# Antibody substitutions at the surface of ThiS

The target is ThiS from Shewanella, a small sulfur carrier protein involved in thiamine biosynthesis. The site spans strands and loops, with a hydrophobic patch beside charged and polar side chains.

Target sequence: MITIKFNGLQEQVGHNPSLLQLIESKEINPKTVALVLNEQVVPRSRWAQIECQDSDKIDIFSAVAGG

Starting antibody Fv: VH: QVQLVQSGAEVKKPGASVKVSCKAFGYTFLDYVLHWVRQAPGQGLEWVGWILPELGRTNYAQKFQGRVTMTRDTSISTAYMELSRLRSDDTAVYYCARLLKFGDDLAIWGQGTMVTVSS VL: DIQMTQSPSSVSASVGDRVTIACRASESISKYLNWYQQRPGKAPQLLIYATSKLQSGVPSRFSGSGSGTDFTLTINSLQPEDFATYYCQQDDSDPYTFGGGTKLEIK

Co-folded model of the target and the binder:
Amino acid sequence: MITIKFNGLQEQVGHNPSLLQLIESKEINPKTVALVLNEQVVPRSRWAQIECQDSDKIDIFSAVAGG
Amino acid sequence: QVQLVQSGAEVKKPGASVKVSCKAFGYTFLDYVLHWVRQAPGQGLEWVGWILPELGRTNYAQKFQGRVTMTRDTSISTAYMELSRLRSDDTAVYYCARLLKFGDDLAIWGQGTMVTVSS
Amino acid sequence: DIQMTQSPSSVSASVGDRVTIACRASESISKYLNWYQQRPGKAPQLLIYATSKLQSGVPSRFSGSGSGTDFTLTINSLQPEDFATYYCQQDDSDPYTFGGGTKLEIK
Repeated sequence: MITIKFNGLQEQVGHNPSLLQLIESKEINPKTVALVLNEQVVPRSRWAQIECQDSDKIDIFSAVAGG
Repeated sequence: QVQLVQSGAEVKKPGASVKVSCKAFGYTFLDYVLHWVRQAPGQGLEWVGWILPELGRTNYAQKFQGRVTMTRDTSISTAYMELSRLRSDDTAVYYCARLLKFGDDLAIWGQGTMVTVSS
Repeated sequence: DIQMTQSPSSVSASVGDRVTIACRASESISKYLNWYQQRPGKAPQLLIYATSKLQSGVPSRFSGSGSGTDFTLTINSLQPEDFATYYCQQDDSDPYTFGGGTKLEIK
């Protein structure tokens, strides 16, 4: 179990899920959001390759063209 | 190599506005949240707000809401902080900073811009 | 807003001493607590993030601990370059807030 902060709310997640797995678990349409990991923008093409680590802060913002 | 370079010192009268610039070198400007933090002479650090350059989205400390505007020009990798209706207690060094906490990307602070507000 | 209270406001110590600096948050910030070092005339530099994780290049004599509301920075075997002002800072919620600082002076 690791602890992350997702859009300002702490949660525990089982082992280190990818960013894509985390987004899919939240029922968020990936095409409608930008993802910021630890204050760094992560392009959608890399979400499957990056695993969440303990204490990660993940913020989701609506894309400019729509939310 | 990676650095943030700020505009020079400013002397302003109460009621005026100031606009401080922060130019990024050696990294992808759009990819990182950029913070503004100030420090009055002999005092501690005070967070002003942040901007996400890719989207132009901002968040300001409530104390500065209505007086601060953070913008950027992505074509020249430059962020700006404008503070209006200046008063003497706005005298401080203003820093722009990347406040990264993980990985090999370092926290990087600009050199600071002294803004003096005096009558 | 989350208030961050540092103690002591200053401390005098000798090279080789062990120093502990405390930081208390007005409400739980979990482990989202950073420590910065600021030398006179210089911008702050990150030492520790997420309570206990050392930033790249920071000597192992620095360590951090705590959770919730109570946090400490410990410096083992002080070196001459460690005499500076230290700030804690929470990044749990906006506005990010800093402690008032602790000035570490040579005895």

Residues are numbered sequentially along each chain. All structures and binding outcomes here are computed predictions, not measurements.

In the starting model, the heavy chain covers target Val36 and Phe61 and gathers around target Glu39, while the light chain meets target Lys5, Asp54 and Lys57. Each design is compared with the parent sequence, meaning the best so far.

## Design 1: heavy Trp50Leu + light Ser30Asp

Is this pair positive, negative or null for affinity?

Result: Negative, the prediction says. In the parent, heavy Trp50 rests against target Phe61 and light Ser30 hydrogen-bonds to target Gln10. Leucine offers less surface and aspartate adds a charge, so either could hurt. The variant has no reliable pose to distinguish them.

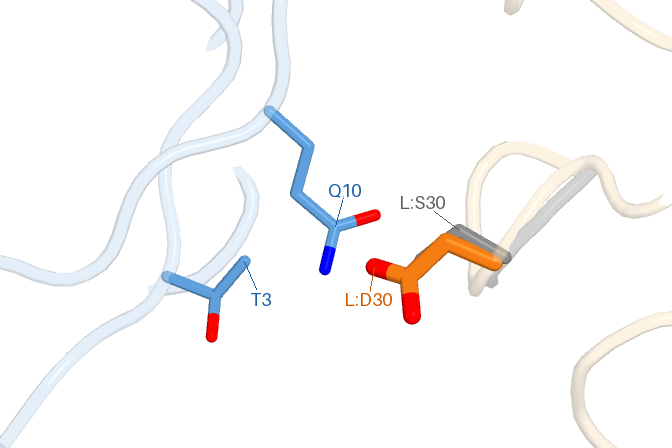
Light Ser30Asp near target Thr3 and Gln10, with the old side chain gray, the new one orange and target residues blue. Each close-up shows one of several predicted models, with close polar atoms joined by dashes; the description keeps to bonds found in a majority of the models.

## Design 2: heavy Val33Asn + heavy Arg57Met

Do these substitutions give better affinity than the parent sequence has?

Result: No, far poorer predicted affinity. Heavy Val33 lies against target Glu39, their backbones hydrogen-bonded, and heavy Arg57 touches target Phe61. Polar asparagine may suit the valine's niche poorly, but the new contacts are uncertain and methionine could share the blame.

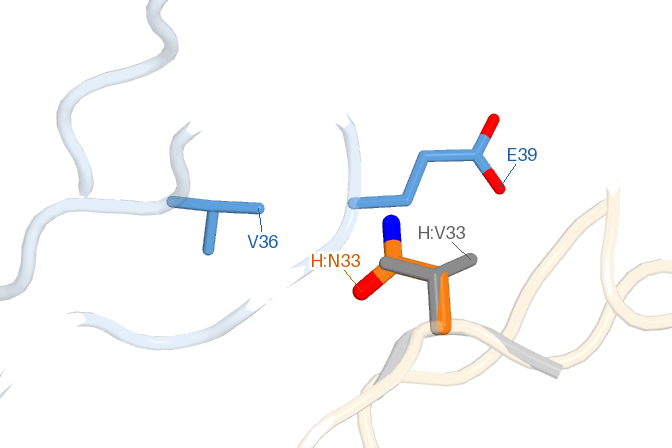
Heavy Val33Asn beside target Val36 and Glu39.

## Design 3: heavy Leu55Lys + light Asp91Gly

Does this pair improve binding?

Result: No, predicted binding is much worse. Heavy Leu55 contacts target Phe61, and the backbone of light Asp91 hydrogen-bonds to target Lys57. The variant cannot be placed confidently. A charge at the hydrophobic patch or a loop loosened by glycine might be responsible.

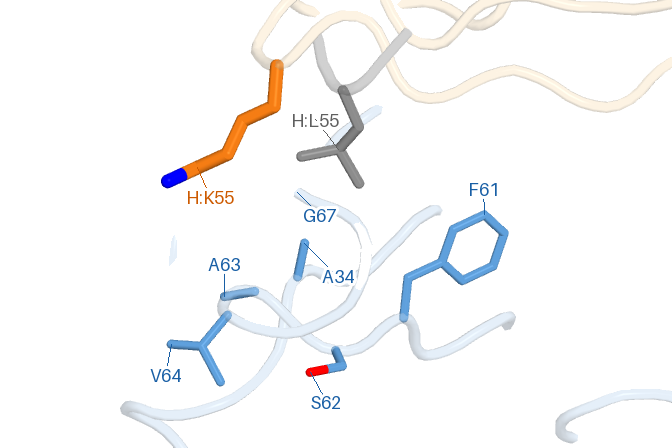
Heavy Leu55Lys near target Ala34, Phe61, Ser62 and Ala63.

## Design 4: heavy Arg57Leu + light Tyr32Gln

Is this version a better binder than the parent sequence?

Result: No, it is predicted to be poorer. Light Tyr32 hydrogen-bonds to the backbone of target Lys5 and lies across target Lys5, Ser55 and Lys57. Glutamine probably cannot replace that broad ring, although the heavy substitution also alters a contact with target Phe61. No dependable pose emerges.

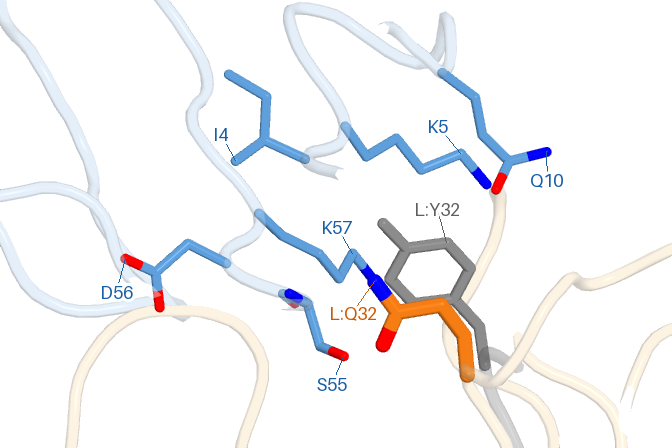
Light Tyr32Gln, overlaid on the parent's pose, near target Lys5, Ser55 and Lys57.

## Design 5: heavy Tyr32Phe + light Ser30Asn

Is it true that this pair leaves binding unaffected?

Result: Yes, predicted binding is essentially unaffected. Heavy Phe32 loses the tyrosine's hydrogen bond to target Gln40 but keeps the packing. Light Asn30 retains a hydrogen bond to target Gln10 and adds packing there, while light Tyr96 loses its bond to target Glu39. These changes may be minor or may cancel, and the parent stays.

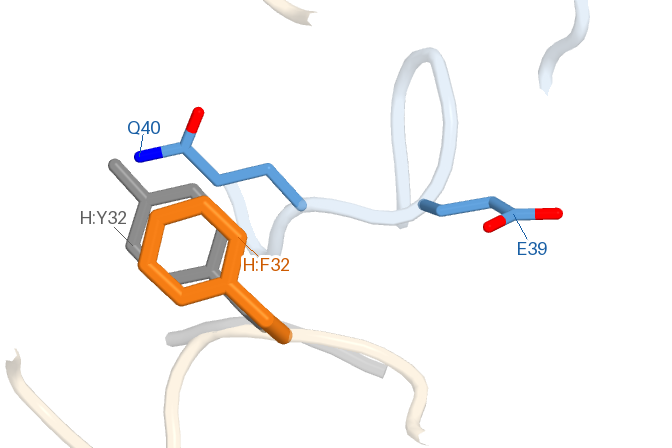
Heavy Tyr32Phe beside target Glu39 and Gln40.

## Design 6: heavy Leu30Thr + heavy Val33Ile

True or false: these substitutions cost some binding.

Result: False; modelled binding is retained. Heavy residue 30 only grazes target Val41, whether leucine or threonine. Heavy Ile33 keeps valine's backbone bond and packing with target Glu39, suggesting room for an extra carbon. With no gain, the parent is kept.

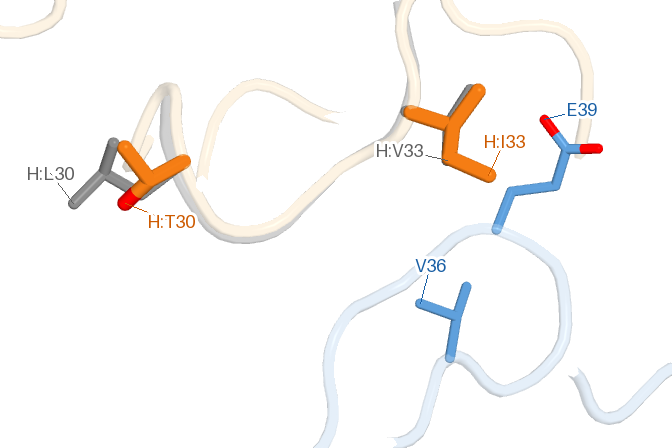
Heavy Leu30Thr + heavy Val33Ile with target Val36 and Glu39.

## Design 7: heavy Val33Ile + heavy Leu99Ala

Is the effect on affinity positive, negative or null?

Result: Strongly negative, as computed. Heavy Leu99 scarcely reaches target Glu39, and the variant has no trustworthy pose, so contacts do not explain the drop. Since design 6 tolerates heavy Ile33, suspicion falls on alanine, which may be too small to support its loop.

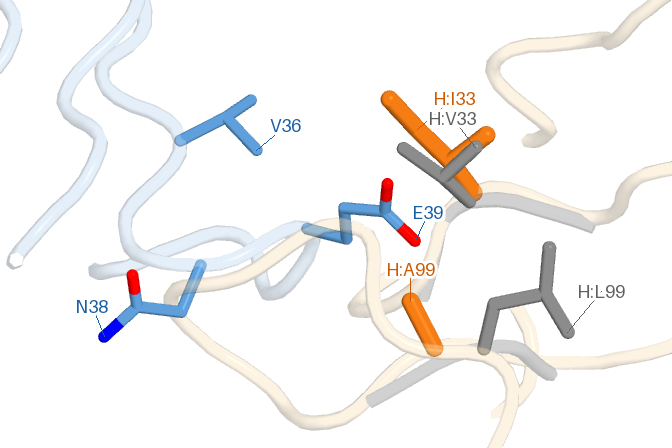
Heavy Val33Ile + heavy Leu99Ala, overlaid on the parent's pose, with target Val36, Asn38 and Glu39.

## Design 8: heavy Leu55Trp + light Asp91Gln

Does this pair raise affinity above that of the parent sequence?

Result: No, expected affinity is far poorer. As in design 3, the replaced residues contact target Phe61 and Lys57, and the new arrangement is unresolved. Tryptophan may crowd the patch. Both designs also remove a negative charge near target Lys57, a possible common cause.

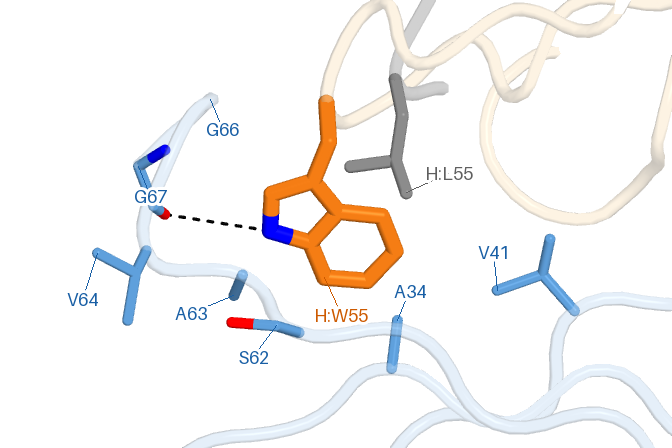
Heavy Leu55Trp near target Ala34, Val41, Ser62 and Ala63.

## Design 9: heavy Tyr32Phe + heavy Val33Ile

Does this combination improve binding?

Result: No, it is predicted to be roughly neutral. Heavy Phe32 again touches target Gln40 without the hydrogen bond, and heavy Ile33 preserves the contacts with target Glu39. Heavy Glu54 and Phe102 gain packing against target Val41 and Leu37, respectively, without evident benefit. The starting sequence remains the parent.

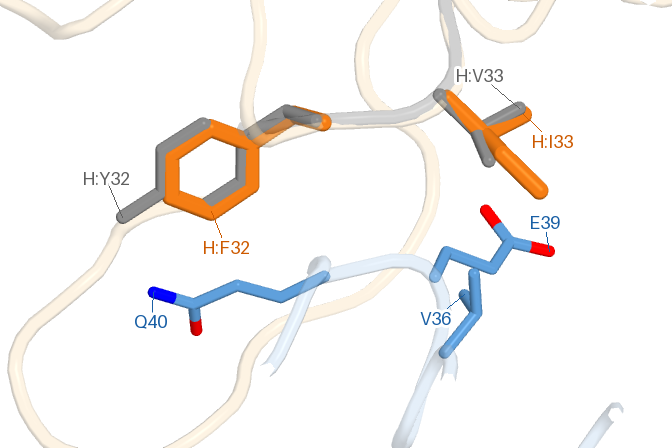
Heavy Tyr32Phe + heavy Val33Ile with target Val36, Glu39 and Gln40.

## Design 10: heavy Val33Asn + light Lys31Ala

Would this version bind better than the parent sequence?

Result: No, it is a much poorer binder in the prediction. Alanine cannot make the salt bridge from light Lys31 to target Asp54, and asparagine replaces the valine against target Glu39. No firm pose is available, but the echo of design 2 suggests that heavy Asn33 contributes.

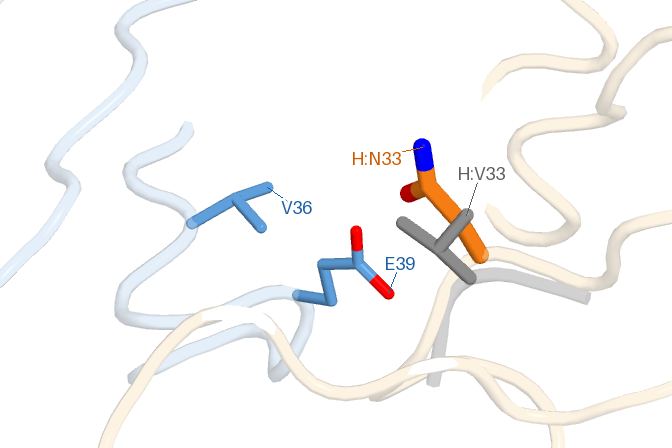
Heavy Val33Asn, overlaid on the parent's pose, beside target Val36 and Glu39.

## Design 11: heavy Asp31Tyr + light Tyr32Pro

Is binding unaffected by these substitutions?

Result: No, predicted binding drops. Heavy Asp31 bonds backbone to backbone with target Val41, which tyrosine could in principle also do. Proline removes the light-chain ring and hydroxyl that engage target Lys5, and may bend the loop. With the new geometry uncertain, neither substitution can be singled out.

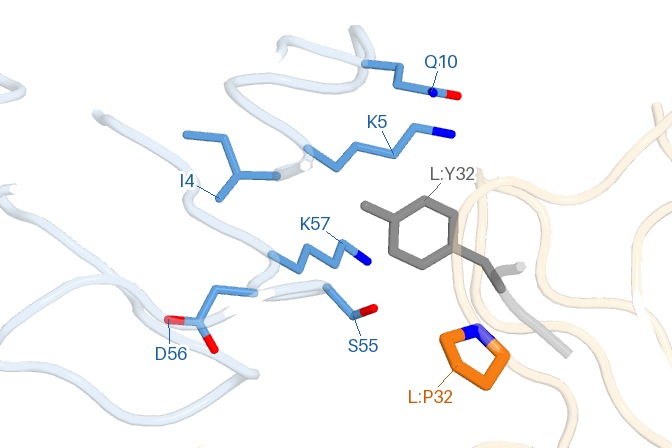
Light Tyr32Pro near target Lys5, Ser55 and Lys57.

## Design 12: heavy Val33His + heavy Leu99Lys

True or false: this pair weakens binding.

Result: True, and the predicted loss is large. Heavy Val33 presses against target Glu39, while heavy Leu99 only brushes it. Histidine may be too bulky or polar here, and lysine's part is unknown because the variant finds no convincing placement.

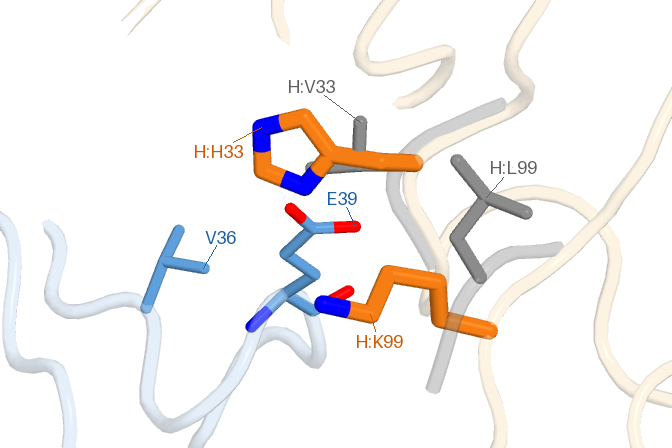
Heavy Val33His + heavy Leu99Lys with target Val36 and Glu39.

## Design 13: heavy Val33Ile + heavy Glu54Leu

Should this pair be rated positive, negative or null for affinity?

Result: Positive, by prediction. Heavy Ile33 maintains the contacts with target Glu39, and heavy Leu54 settles against target Val41, which glutamate hardly reaches. Because heavy Ile33 brings no evident gain in designs 6 and 9, the new hydrophobic contact is the likelier explanation, though leucine is not tested alone. Both substitutions enter the parent sequence.

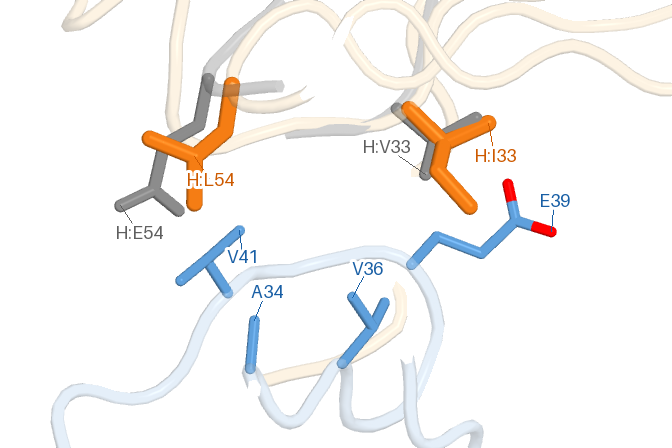
Heavy Val33Ile + heavy Glu54Leu with target Ala34, Val36, Glu39 and Val41.

## Design 14: heavy Asp31Tyr + heavy His35Tyr

Does this design have better affinity than the new parent?

Result: No, computed affinity is far poorer. Heavy His35 touches and hydrogen-bonds to target Glu39, an arrangement the larger tyrosine may disrupt. However, heavy Asp31Tyr, at the backbone contact with target Val41, also appears in the weaker design 11. No reliable pose separates their effects.

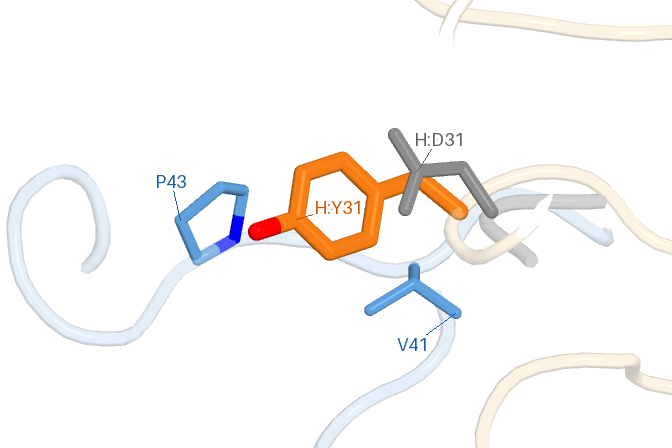
Heavy Asp31Tyr near target Val41 and Pro43.

## Design 15: heavy Arg57Lys + heavy Leu99Arg

Do these substitutions improve binding?

Result: Yes, predicted binding improves. Heavy Lys57 stays against target Phe61 but loses the hydrogen bond that the parent's arginine makes to the backbone of target Ser62. Heavy Arg99, like leucine, only skims target Glu39, while light Lys31 gains a hydrogen bond to target Ser55. Attraction between heavy Arg99 and target Glu39 may help, but the contacts do not clearly explain the gain. Both substitutions are carried forward.

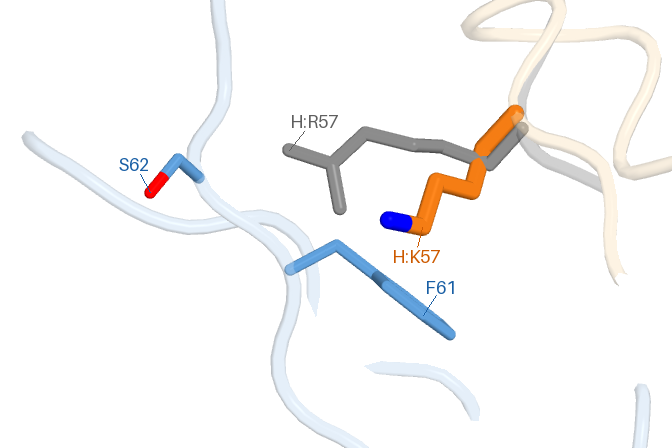
Heavy Arg57Lys beside target Phe61 and Ser62.

## Design 16: heavy Lys101Asn + heavy Asp105Lys

Is this version a better binder than its parent?

Result: No, it is expected to be far poorer. Heavy Lys101, salt-bridged to target Glu39 at the start, only grazes target Asn38, Glu39 and Lys57 in this parent. Its replacement just reaches target Gln40. Heavy residue 105 has no steady target contact in either form, and heavy Arg99 gains packing against target Glu39. These contacts do not explain the loss, though the charge reversal might disturb the loop. The parent stays.

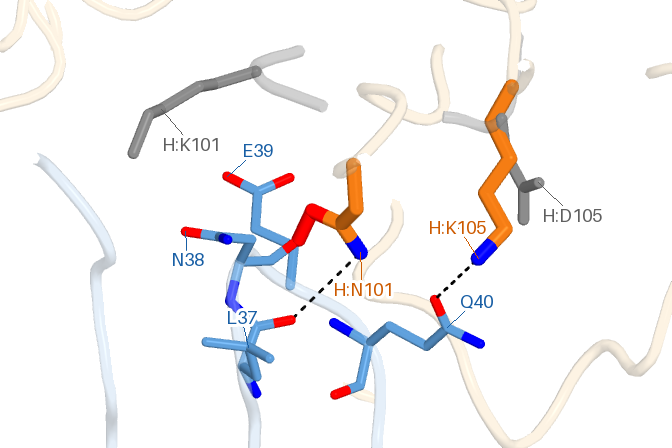
Heavy Lys101Asn + heavy Asp105Lys, with the parent overlaid on the new pose, near target Leu37, Asn38, Glu39 and Gln40.

## Design 17: heavy Lys57Arg + heavy Lys101Asn

Is it true that this pair makes no difference to binding?

Result: No, predicted binding rises. Heavy Arg57 leans on target Phe61 as lysine does, and heavy Asn101 gives up lysine's faint contacts. Light Asp91 gains a salt bridge with target Lys57, perhaps helped by the removal of a nearby positive charge. Neither substitution is isolated, but this outcome points to heavy Asp105Lys as the likelier problem in design 16. Both of the present substitutions are kept.

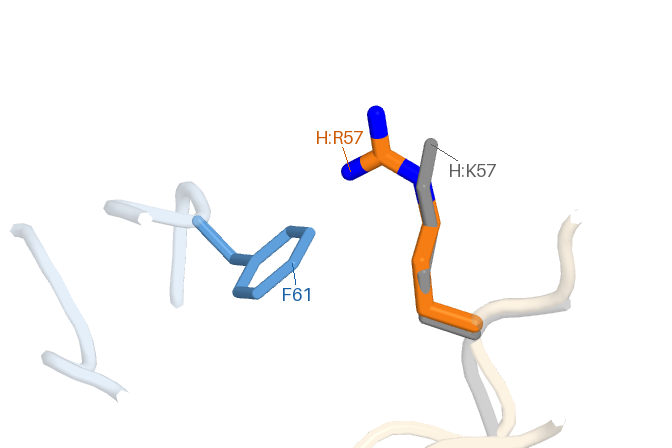
Heavy Lys57Arg beside target Phe61.

## What the predictions favor at this site

Design 17 is the best overall, with far better predicted binding than the start and a moderately confident interface. Its net changes, all in the heavy chain, are Val33Ile + Glu54Leu + Leu99Arg + Lys101Asn.

Final sequence: VH: QVQLVQSGAEVKKPGASVKVSCKAFGYTFLDYILHWVRQAPGQGLEWVGWILPLLGRTNYAQKFQGRVTMTRDTSISTAYMELSRLRSDDTAVYYCARRLNFGDDLAIWGQGTMVTVSS VL: DIQMTQSPSSVSASVGDRVTIACRASESISKYLNWYQQRPGKAPQLLIYATSKLQSGVPSRFSGSGSGTDFTLTINSLQPEDFATYYCQQDDSDPYTFGGGTKLEIK

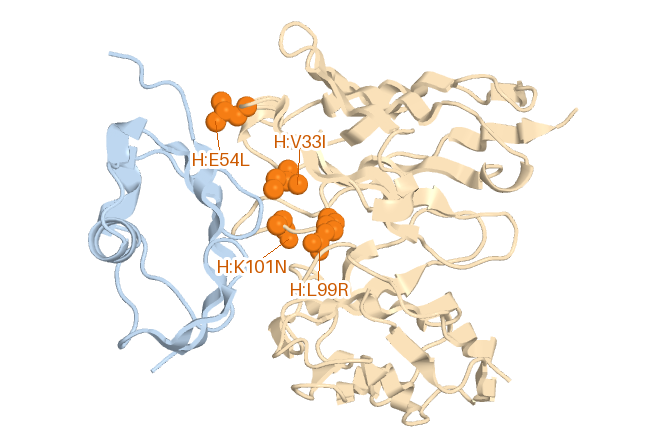
The whole final complex, with the target pale blue, the binder pale orange and side chains that differ from the start as orange spheres.

The predictions favor hydrophobic cover over target Val36, Val41 and Phe61. Heavy Ile33, Trp50, Leu52, Leu54 and Leu55 supply it, alongside a long arginine or lysine at heavy 57.

Around target Glu39, they favor valine or isoleucine at heavy 33, a hydrogen-bonding histidine at heavy 35 and arginine at heavy 99, which forms a salt bridge to it in the final model. Heavy 32 accepts tyrosine or phenylalanine against target Gln40, and heavy 101 can be neutral.

On the light chain, they favor keeping Tyr32 across target Lys5 and Lys57, and pairing light Lys31, Asp91 and Asp92 with target Asp54, Lys57 and Lys5, respectively. Charge placement involves compromise, since heavy Arg99 also lies near target Lys57 and light Asp91 near target Glu39.

The changes to avoid are inferred from paired substitutions, so each is tentative. They include polar residues at heavy 33, tyrosine at heavy 31 or 35, lysine or tryptophan at heavy 55, alanine at heavy 99 and charge reversal at heavy 105. The predictions also disfavor designs that lose the ring at heavy 50 or light 32, or the acid at light 91.